Designing a nanobody against a Death-on-curing protein

The surface this nanobody covers on its target, a Death-on-curing protein from Micrococcales, is a cluster of helices bordered by short strands and the C-terminal tail. It mixes small and oily side chains with several arginines and a tryptophan. All structures and binding outcomes here are computed, not measured.

The target sequence is MDRVELEDALEALRARGLQVRDVGLLDSALARPVASAFGLPAYGSLALAAAAQTESIVRNHPLFDGNKRTGLYLLAVFLRLNGLRLVAGNDELYEHIVAVARGDVNLDQSASFIADRVEPWR

The starting nanobody is DVQLVESGGGVVQPGGSLRLSCVASGYTEDIEDIGWYRQAPGKEREKVAHILLRDFLIYADSAKGRFTISRDESKNTVYLQMNSLRPEDTAAYYCRAEFEYTPADYWGQGTLVTVSS

This is the structural model for those sequences.
Amino acid sequence: MDRVELEDALEALRARGLQVRDVGLLDSALARPVASAFGLPAYGSLALAAAAQTESIVRNHPLFDGNKRTGLYLLAVFLRLNGLRLVAGNDELYEHIVAVARGDVNLDQSASFIADRVEPWR
Amino acid sequence: DVQLVESGGGVVQPGGSLRLSCVASGYTEDIEDIGWYRQAPGKEREKVAHILLRDFLIYADSAKGRFTISRDESKNTVYLQMNSLRPEDTAAYYCRAEFEYTPADYWGQGTLVTVSS
Repeated sequence: MDRVELEDALEALRARGLQVRDVGLLDSALARPVASAFGLPAYGSLALAAAAQTESIVRNHPLFDGNKRTGLYLLAVFLRLNGLRLVAGNDELYEHIVAVARGDVNLDQSASFIADRVEPWR
Repeated sequence: DVQLVESGGGVVQPGGSLRLSCVASGYTEDIEDIGWYRQAPGKEREKVAHILLRDFLIYADSAKGRFTISRDESKNTVYLQMNSLRPEDTAAYYCRAEFEYTPADYWGQGTLVTVSS
């Protein structure tokens, strides 16, 4: 499982005109997919790991503005790094991200949403 | 429809440099992902470098530190700057574009790169 690296995320966000408020919060979010506890992966599936990264970005607000957009953007990037692409309409994806940010969708539900909407990136 | 035309391939000595170009034409406004693949004789096609979601750059391990992908949106052109070329970089190089709202992907016809002394 390949994480989004902090340096790459910072460069991409700068190119998009987005300003990171707290680099530590961003790095913490990007590290969630590869987190371990007691020598075991904290997240047992790619979808669950992706959901965890997204949740941290949209709830902990590492940017001054655009945290929801960034959550979706880095979700899509994370999936591509791991050989998958996201296949869903933009409105559907944005509504999901808003639901995650509000706490209306828990981690397992977010992982299920993602798992249903990916295909191999060939 | 989208058309992709690669250019810039050629014969170069080890350690040399080449710059590949991929000019996109046609209905290009929704291209989200564009990048370079290569296929050496007798091998499977592999990813080299990509611009994902318009702005995120990804490199294969074999390309990191030596190749740079970039684009000029005003010319609908994506570049692959290849430095410190090695014989194992010998391949046909292909440009590929993908769209968010269309299931289709588009491939160029390729440009040949040969690295030999």

Residues are numbered sequentially along each chain, not by an antibody scheme. Edits are always to the binder, and each mutant is built on, and compared with, the best design so far.

The first mutant carries Y101F, P103K and A104L in CDR3, where Tyr101 grazes the target's Asn90 and the other two make no lasting contact. The model expects binding to rise, so all three edits stay. Phe101 settles against the target's Leu72, Ala76, Leu86 and Leu93 and forms a backbone hydrogen bond with Ala88, while Lys103 pairs with the target's Glu119. Leu104 stays clear. Dropping the hydroxyl probably lets the ring enter an oily pocket, though the new salt bridge may also help.

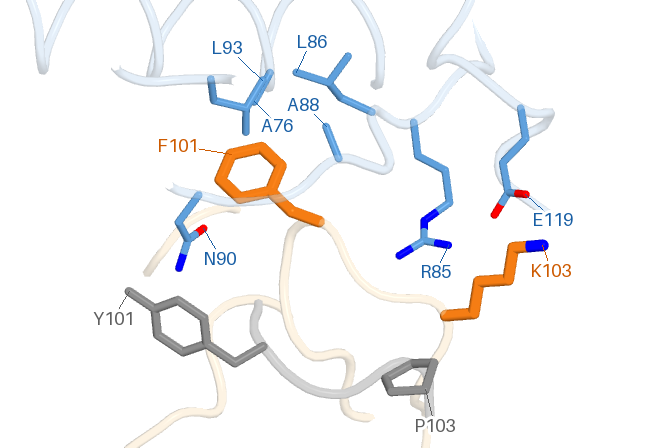
Y101F and P103K near the target's Leu86, Leu93 and Glu119, with the old binder overlaid on the new pose, old side chains gray, new ones orange and target residues blue. Each close-up shows one of several predicted models, with close polar atoms joined by dashes; the description keeps to bonds found in a majority of the models.

Next come D55S in CDR2 and F99L in CDR3. Asp55 touches the target's Ala15 and forms a salt bridge with Arg16, while Phe99 brushes Arg85. The resulting complex is predicted to be much tighter, and both edits are kept. Ser55 hydrogen-bonds to the target's Tyr73 and the backbone of Ala12, and Leu99 has no steady partner. A small hydroxyl side chain may fit this helix better than a charged one.

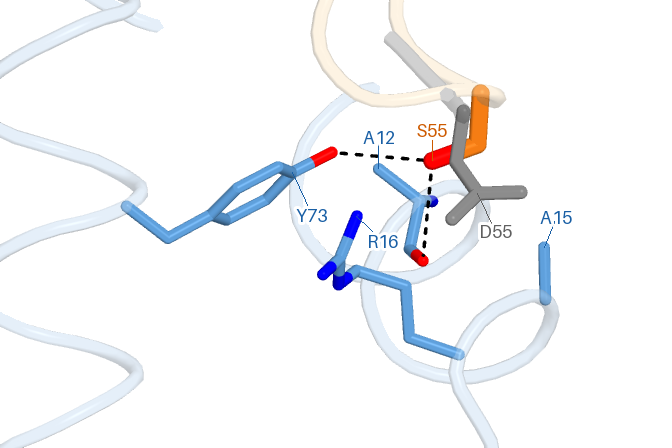
D55S with the target's Ala12, Arg16 and Tyr73.

L52Y and I58V alter CDR2, where Leu52 rests against the target's Arg80 and Trp121, and Ile58 against Leu81. This variant is predicted to bind far worse and is dropped. The model cannot place it reliably, so crowding by the tyrosine is only a guess.

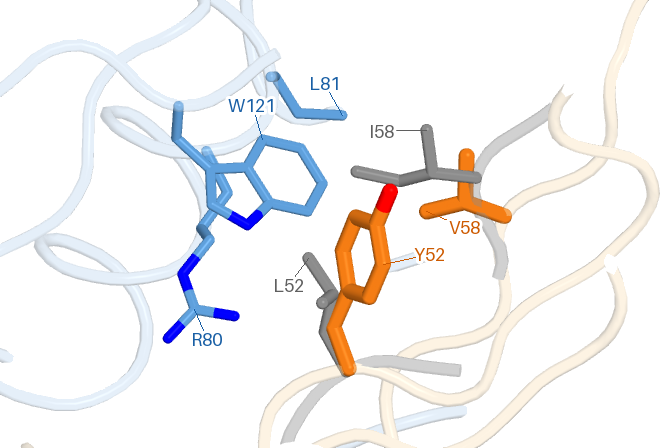
L52Y and I58V with the target's Arg80, Leu81 and Trp121.

S55Y, I58L and F101L change the binder's contacts with the target's Ala12, Leu81 and Leu86 pocket, respectively. The model expects binding to fall sharply, and the edits are discarded. Tyr55 loses the serine's hydrogen bonds, and Leu101 reaches only the target's Ala76. Those losses plausibly outweigh Leu58's added contact with the target's Arg80 and Trp121.

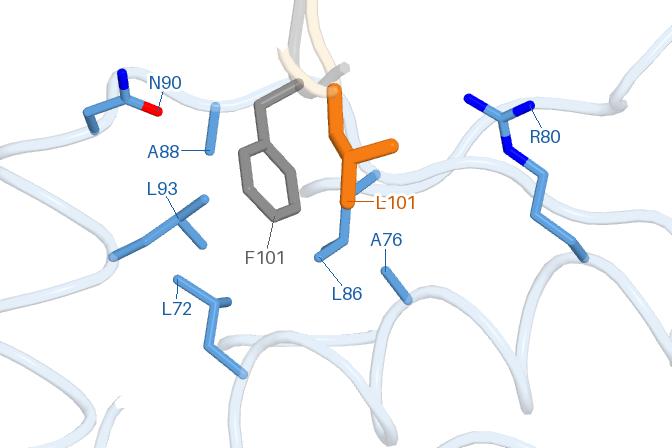
F101L with the target's Leu72, Ala76, Leu86 and Leu93.

Another mutant combines R54H, I58L and F101R. Arg54 skims the target's Arg16, Ile58 meets Leu81, and Phe101 fills the pocket. The complex is likely much looser, so nothing carries forward. Leu58 still touches the target's Leu81, but His54 and Arg101 have no stable contacts. A charged side chain is probably a poor match for a leucine-lined pocket.

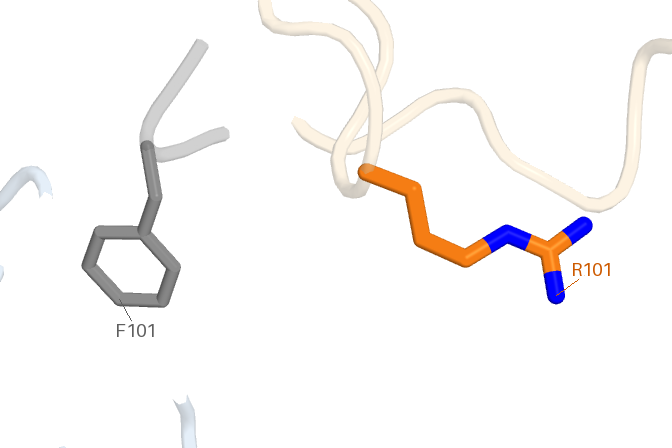
F101R with the old binder overlaid on the new pose and no target residue near enough to draw.

L52I changes the leucine beside the target's Arg80 and Trp121, S55D the serine at Ala12, and K103P a lysine lying against Val87. The variant binds far worse in the model and is set aside. Ile52 keeps the same neighbors, Asp55 regains its salt bridge to the target's Arg16 but leaves Ala12, and Pro103 loses contact. Both reversions undo parts of earlier gains, which may explain the drop.

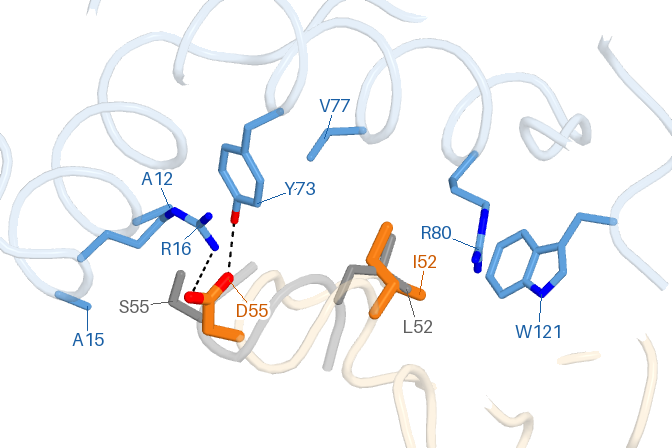
S55D and L52I with the target's Ala12, Arg16, Arg80 and Trp121.

L53P, S55T and F56I all sit in CDR2. Leu53 touches the target's Tyr73 and Arg16, Ser55 bonds to Ala12 and Tyr73, and Phe56 spans Val4, Asp8, Ala12 and Val77. Predicted binding falls steeply, and the edits are dropped. The binder shifts, with Pro53 against the target's Ala12 and Tyr73, Thr55 at Asp8 and Glu11, and Ile56 touching only Asp8. The broad ring may have been holding the loop in place.

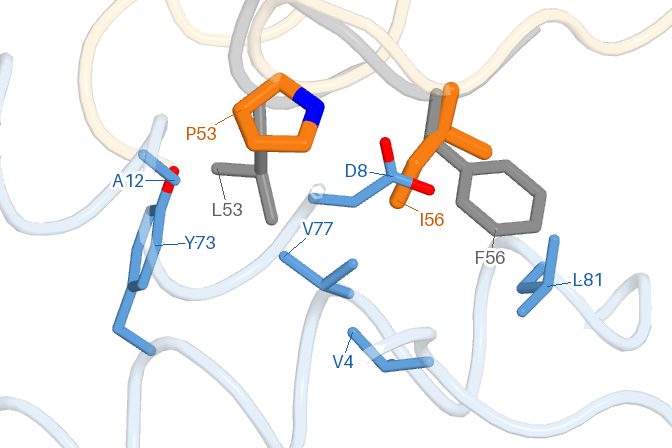
F56I and L53P near the target's Asp8, Ala12 and Tyr73, with the old binder overlaid on the new pose.

F56R replaces that same ring, and R96L replaces a CDR3 arginine that hydrogen-bonds to the backbone of the target's Arg122 and sits near Arg85. The modelled complex is much looser, so neither edit stays. The binder moves again, leaving Arg56 against the target's Leu81 and Leu96 without a partner. Losing both anchors probably outweighs any relief of charge repulsion.

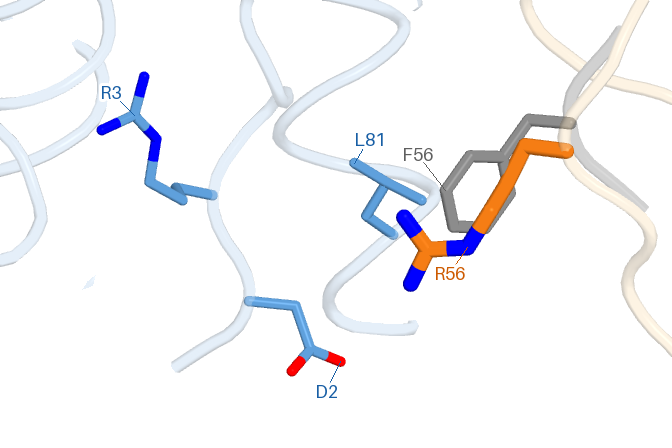
F56R near the target's Asp2, Arg3 and Leu81, with the old binder overlaid on the new pose.

Then come E32Y, L53F and R96D. Glu32, in CDR1, forms a salt bridge with the target's Arg16, Leu53 lies against Tyr73, and Arg96 holds Arg122. This variant is expected to bind worse and is not kept. Phe53 extends to the target's Ala76 and Val77, but Tyr32 and Asp96 make no lasting contact, so the lost polar links may be the cost.

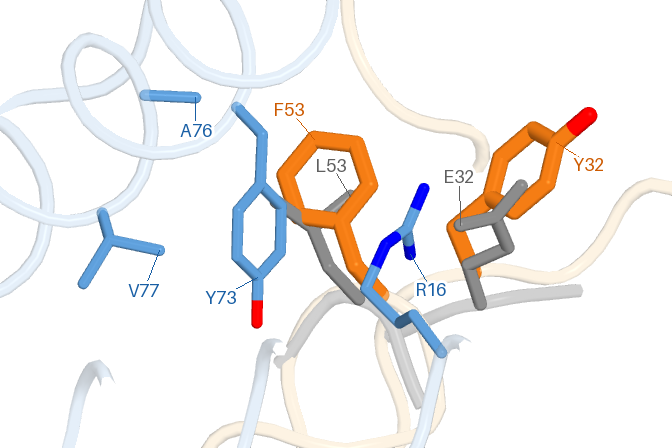
L53F and E32Y with the target's Arg16, Tyr73, Ala76 and Val77.

L52E, E98Q and K103R each involve a charged residue. Leu52 touches the target's Arg80 and Trp121, Glu98 pairs with Arg80 and Arg85 and hydrogen-bonds to Trp121, and Lys103 meets Val87. The model expects a large fall in binding, and the edits are discarded. No dependable pose emerges. Neutralizing Glu98 is one plausible cause, since glutamine cannot form salt bridges.

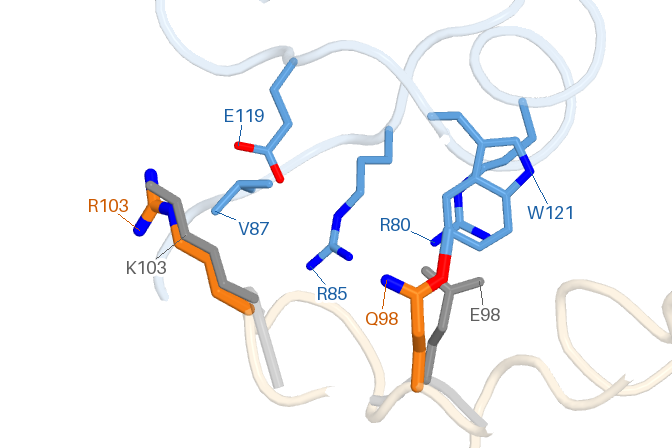
K103R and E98Q with the target's Arg80, Arg85, Val87 and Glu119.

R54K, E100Y and F101Y replace a light touch on the target's Arg16, a salt bridge with Arg80 and the ring in the pocket. The complex is likely looser, so the best design so far stands. Lys54 has no steady contact, Tyr100 lies against the target's Arg80 and Leu86, and Tyr101 leaves the pocket to hydrogen-bond with Asn90. This again suggests that the pocket disfavors a hydroxyl.

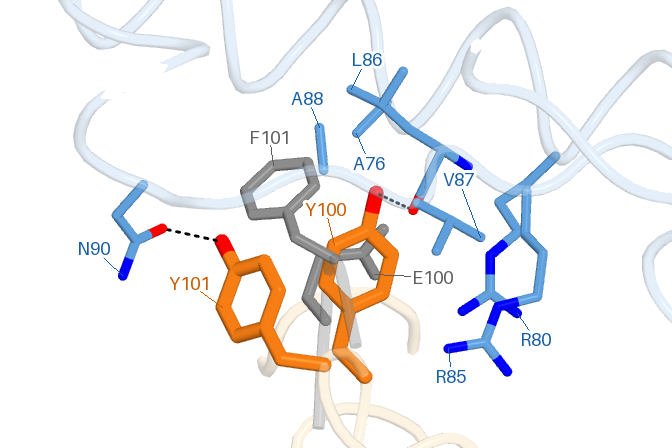
F101Y and E100Y with the target's Arg80, Leu86 and Asn90.

E29P and D33T in CDR1 arrive with L52A. Glu29 has no regular partner, Asp33 forms a salt bridge with the target's Arg80, and Leu52 touches Arg80 and Trp121. The variant is predicted to bind better and becomes the best design so far. Pro29 stays clear, Thr33 hydrogen-bonds to the target's Arg80, and Ala52 only grazes the surface. The binder's Leu53 gains contact with the target's Ala76, and Ile58 with Trp121, so the smaller alanine may let its neighbors settle closer.

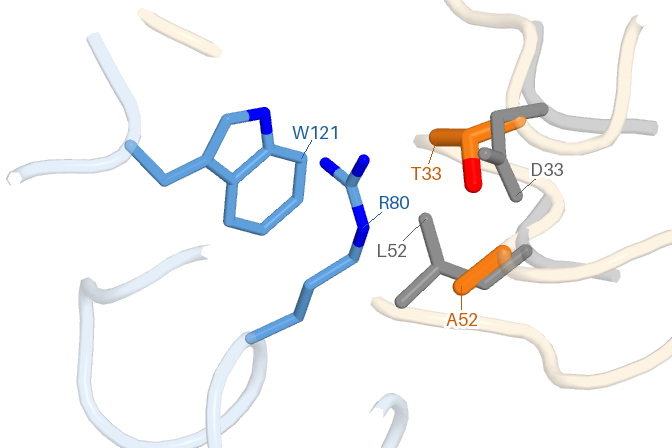
L52A and D33T with the target's Arg80 and Trp121.

L53R, F56E and I58G change the oily face of CDR2. Leu53 now covers the target's Tyr73, Ala76 and Val77, Phe56 reaches from Val4 to Leu81, and Ile58 meets Arg80, Leu81 and Trp121. The model expects binding to drop sharply, and none is kept. It finds no convincing placement, probably because two charges and a glycine cannot cover this largely nonpolar patch.

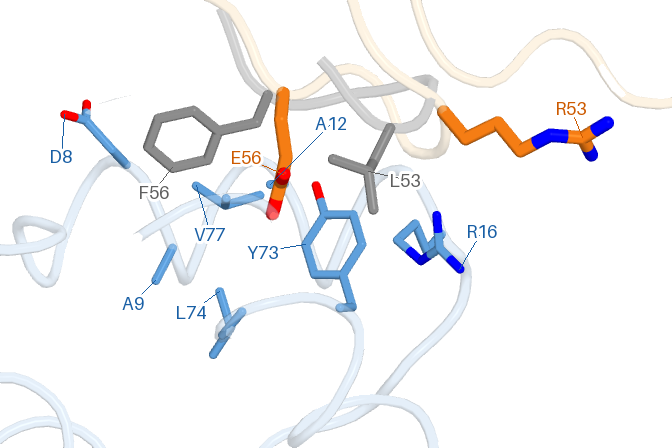
F56E and L53R near the target's Ala12, Tyr73 and Val77, with the variant overlaid on the earlier design's pose.

L53F and I58V change the same leucine, at the target's Tyr73, and isoleucine, at Leu81. The modelled complex is looser, and both edits are dropped. Phe53 keeps the leucine's neighbors and adds a backbone hydrogen bond to the target's Arg16, but Val58 reaches only Trp121, and Ser55 loses its bond to Tyr73. Shape seems to matter here as well as oiliness.

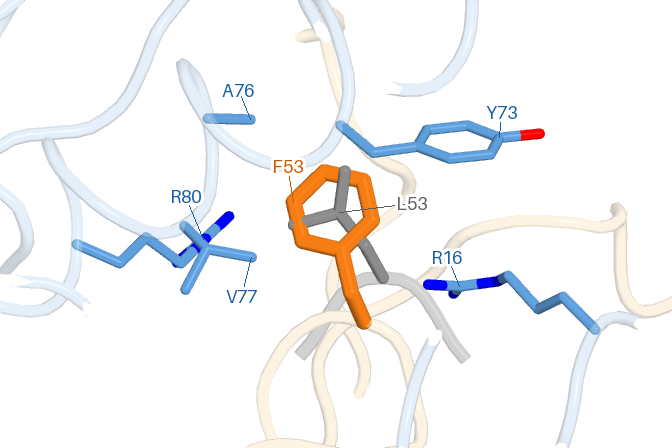
L53F with the target's Arg16, Tyr73, Ala76 and Val77.

T33D, H50M and I58M alter the threonine bonded to the target's Arg80 and two residues touching Trp121. This variant is predicted to bind far worse and is discarded. Asp33 pairs with the target's Arg80, both methionines touch Trp121, and Met58 also reaches Val77. The binder's Glu98 loses its salt bridge to Arg80, but the contacts do not readily explain so large a drop.

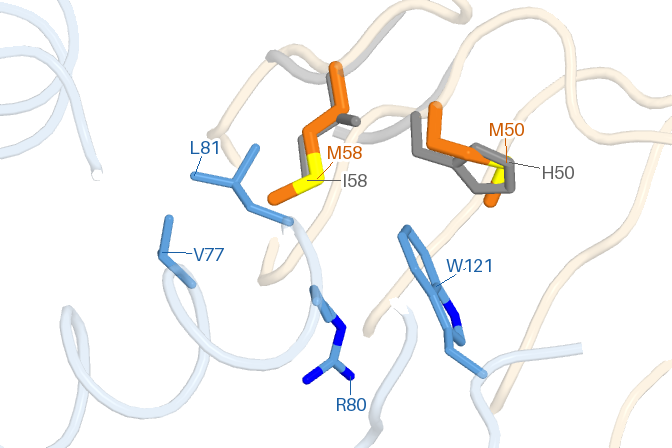
I58M and H50M with the target's Val77, Arg80, Leu81 and Trp121.

E100Y and F101G replace the glutamate paired with the target's Arg80 and the ring in the pocket. The model expects binding to fall, so neither stays. Tyr100 hydrogen-bonds to the target's Asn90 and Gly101 has no steady contact, which probably compensates poorly for a lost salt bridge and an empty pocket.

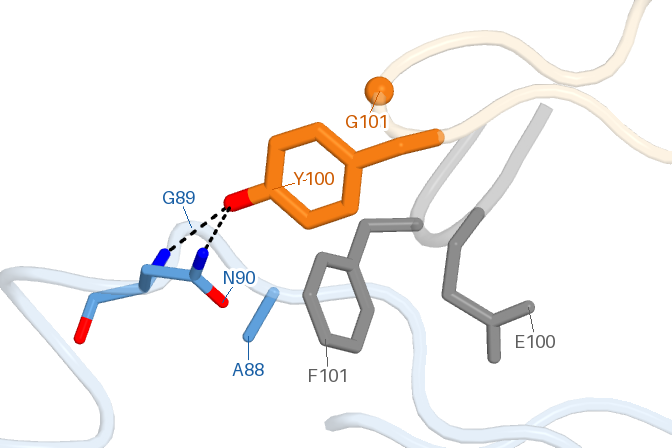
F101G and E100Y near the target's Ala88, Gly89 and Asn90, with the old binder overlaid on the new pose.

F56Q, E98Q and K103A change the ring over the target's Val77, the glutamate between Arg80 and Arg85, and the lysine paired with Glu119. The complex is likely far looser, and the edits are set aside. The pose is too uncertain to read, though removing oily and charged anchors together could account for the result.

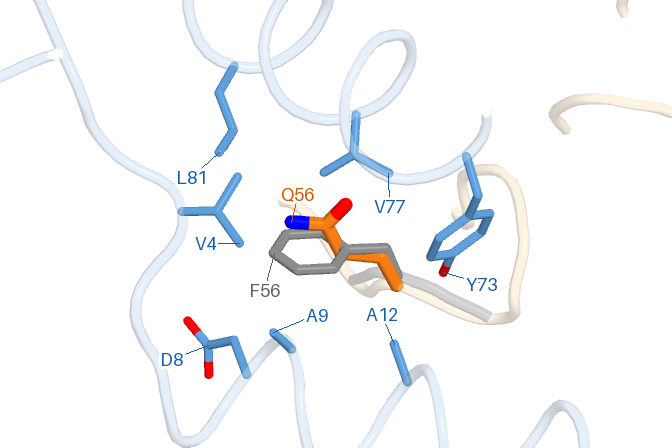
F56Q near the target's Val4, Ala12 and Val77, with the variant overlaid on the earlier design's pose.

L53I, F56M and I58V put other oily residues at the CDR2 positions covering the target's Tyr73, Val77 and Leu81. The variant binds far worse in the model and is dropped, with no trustworthy pose. I58V cost less when paired with L53F, which hints that the isoleucine or methionine adds to the loss.

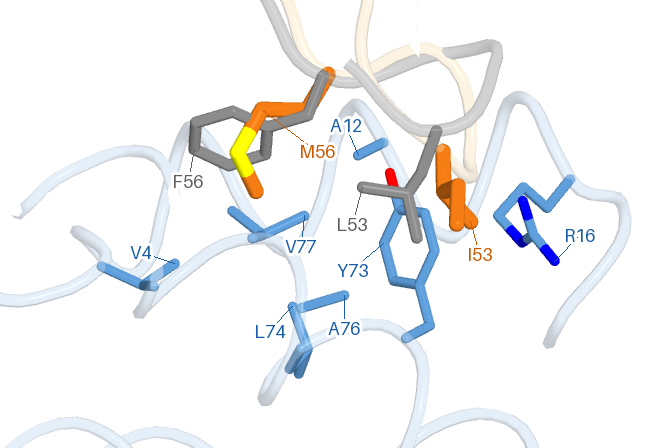
F56M and L53I near the target's Val4, Tyr73 and Val77, with the variant overlaid on the earlier design's pose.

The best design overall carries E29P, D33T, L52A, D55S, F99L, Y101F, P103K and A104L. It is predicted to bind far better than the start, with a confidently modelled interface.

Its sequence is DVQLVESGGGVVQPGGSLRLSCVASGYTPDIETIGWYRQAPGKEREKVAHIALRSFLIYADSAKGRFTISRDESKNTVYLQMNSLRPEDTAAYYCRAELEFTKLDYWGQGTLVTVSS

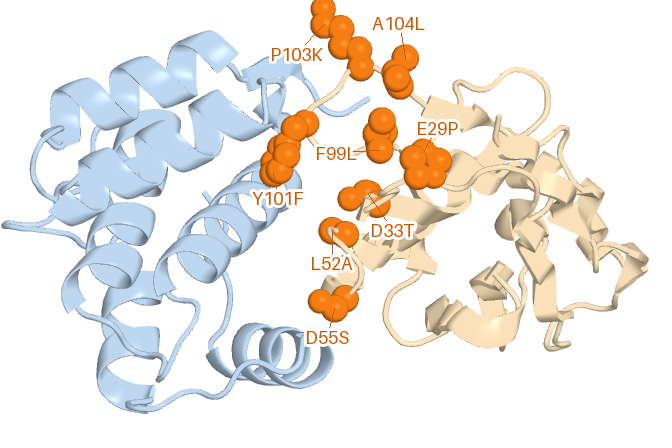
The final complex, with the target pale blue, the binder pale orange and side chains that differ from the start as orange spheres.

Because the edits came in groups, no single one has a proven effect, but the predictions favor a binder with two oily anchors. One is Phe101, in the pocket formed by the target's Leu72, Ala76, Leu86 and Leu93. The other is Leu53, Phe56 and Ile58, spread over the target's helices around Ala12, Tyr73, Val77 and Leu81. Beside these, the model prefers small residues, with alanine at binder position 52 and serine at 55.

Polar partners complete the predicted interface. The binder's Thr33, Glu98 and Glu100 meet the target's Arg80, Glu98 also meets Arg85, and Lys103 pairs with Glu119. The binder's Tyr37, Lys47, His50 and Arg96 hold the target's tail at Trp121 and Arg122. The predictions argue against putting charge or polarity into the oily anchors, reshaping them even conservatively, enlarging positions 52 and 55, or removing the glutamates that face the target's arginines.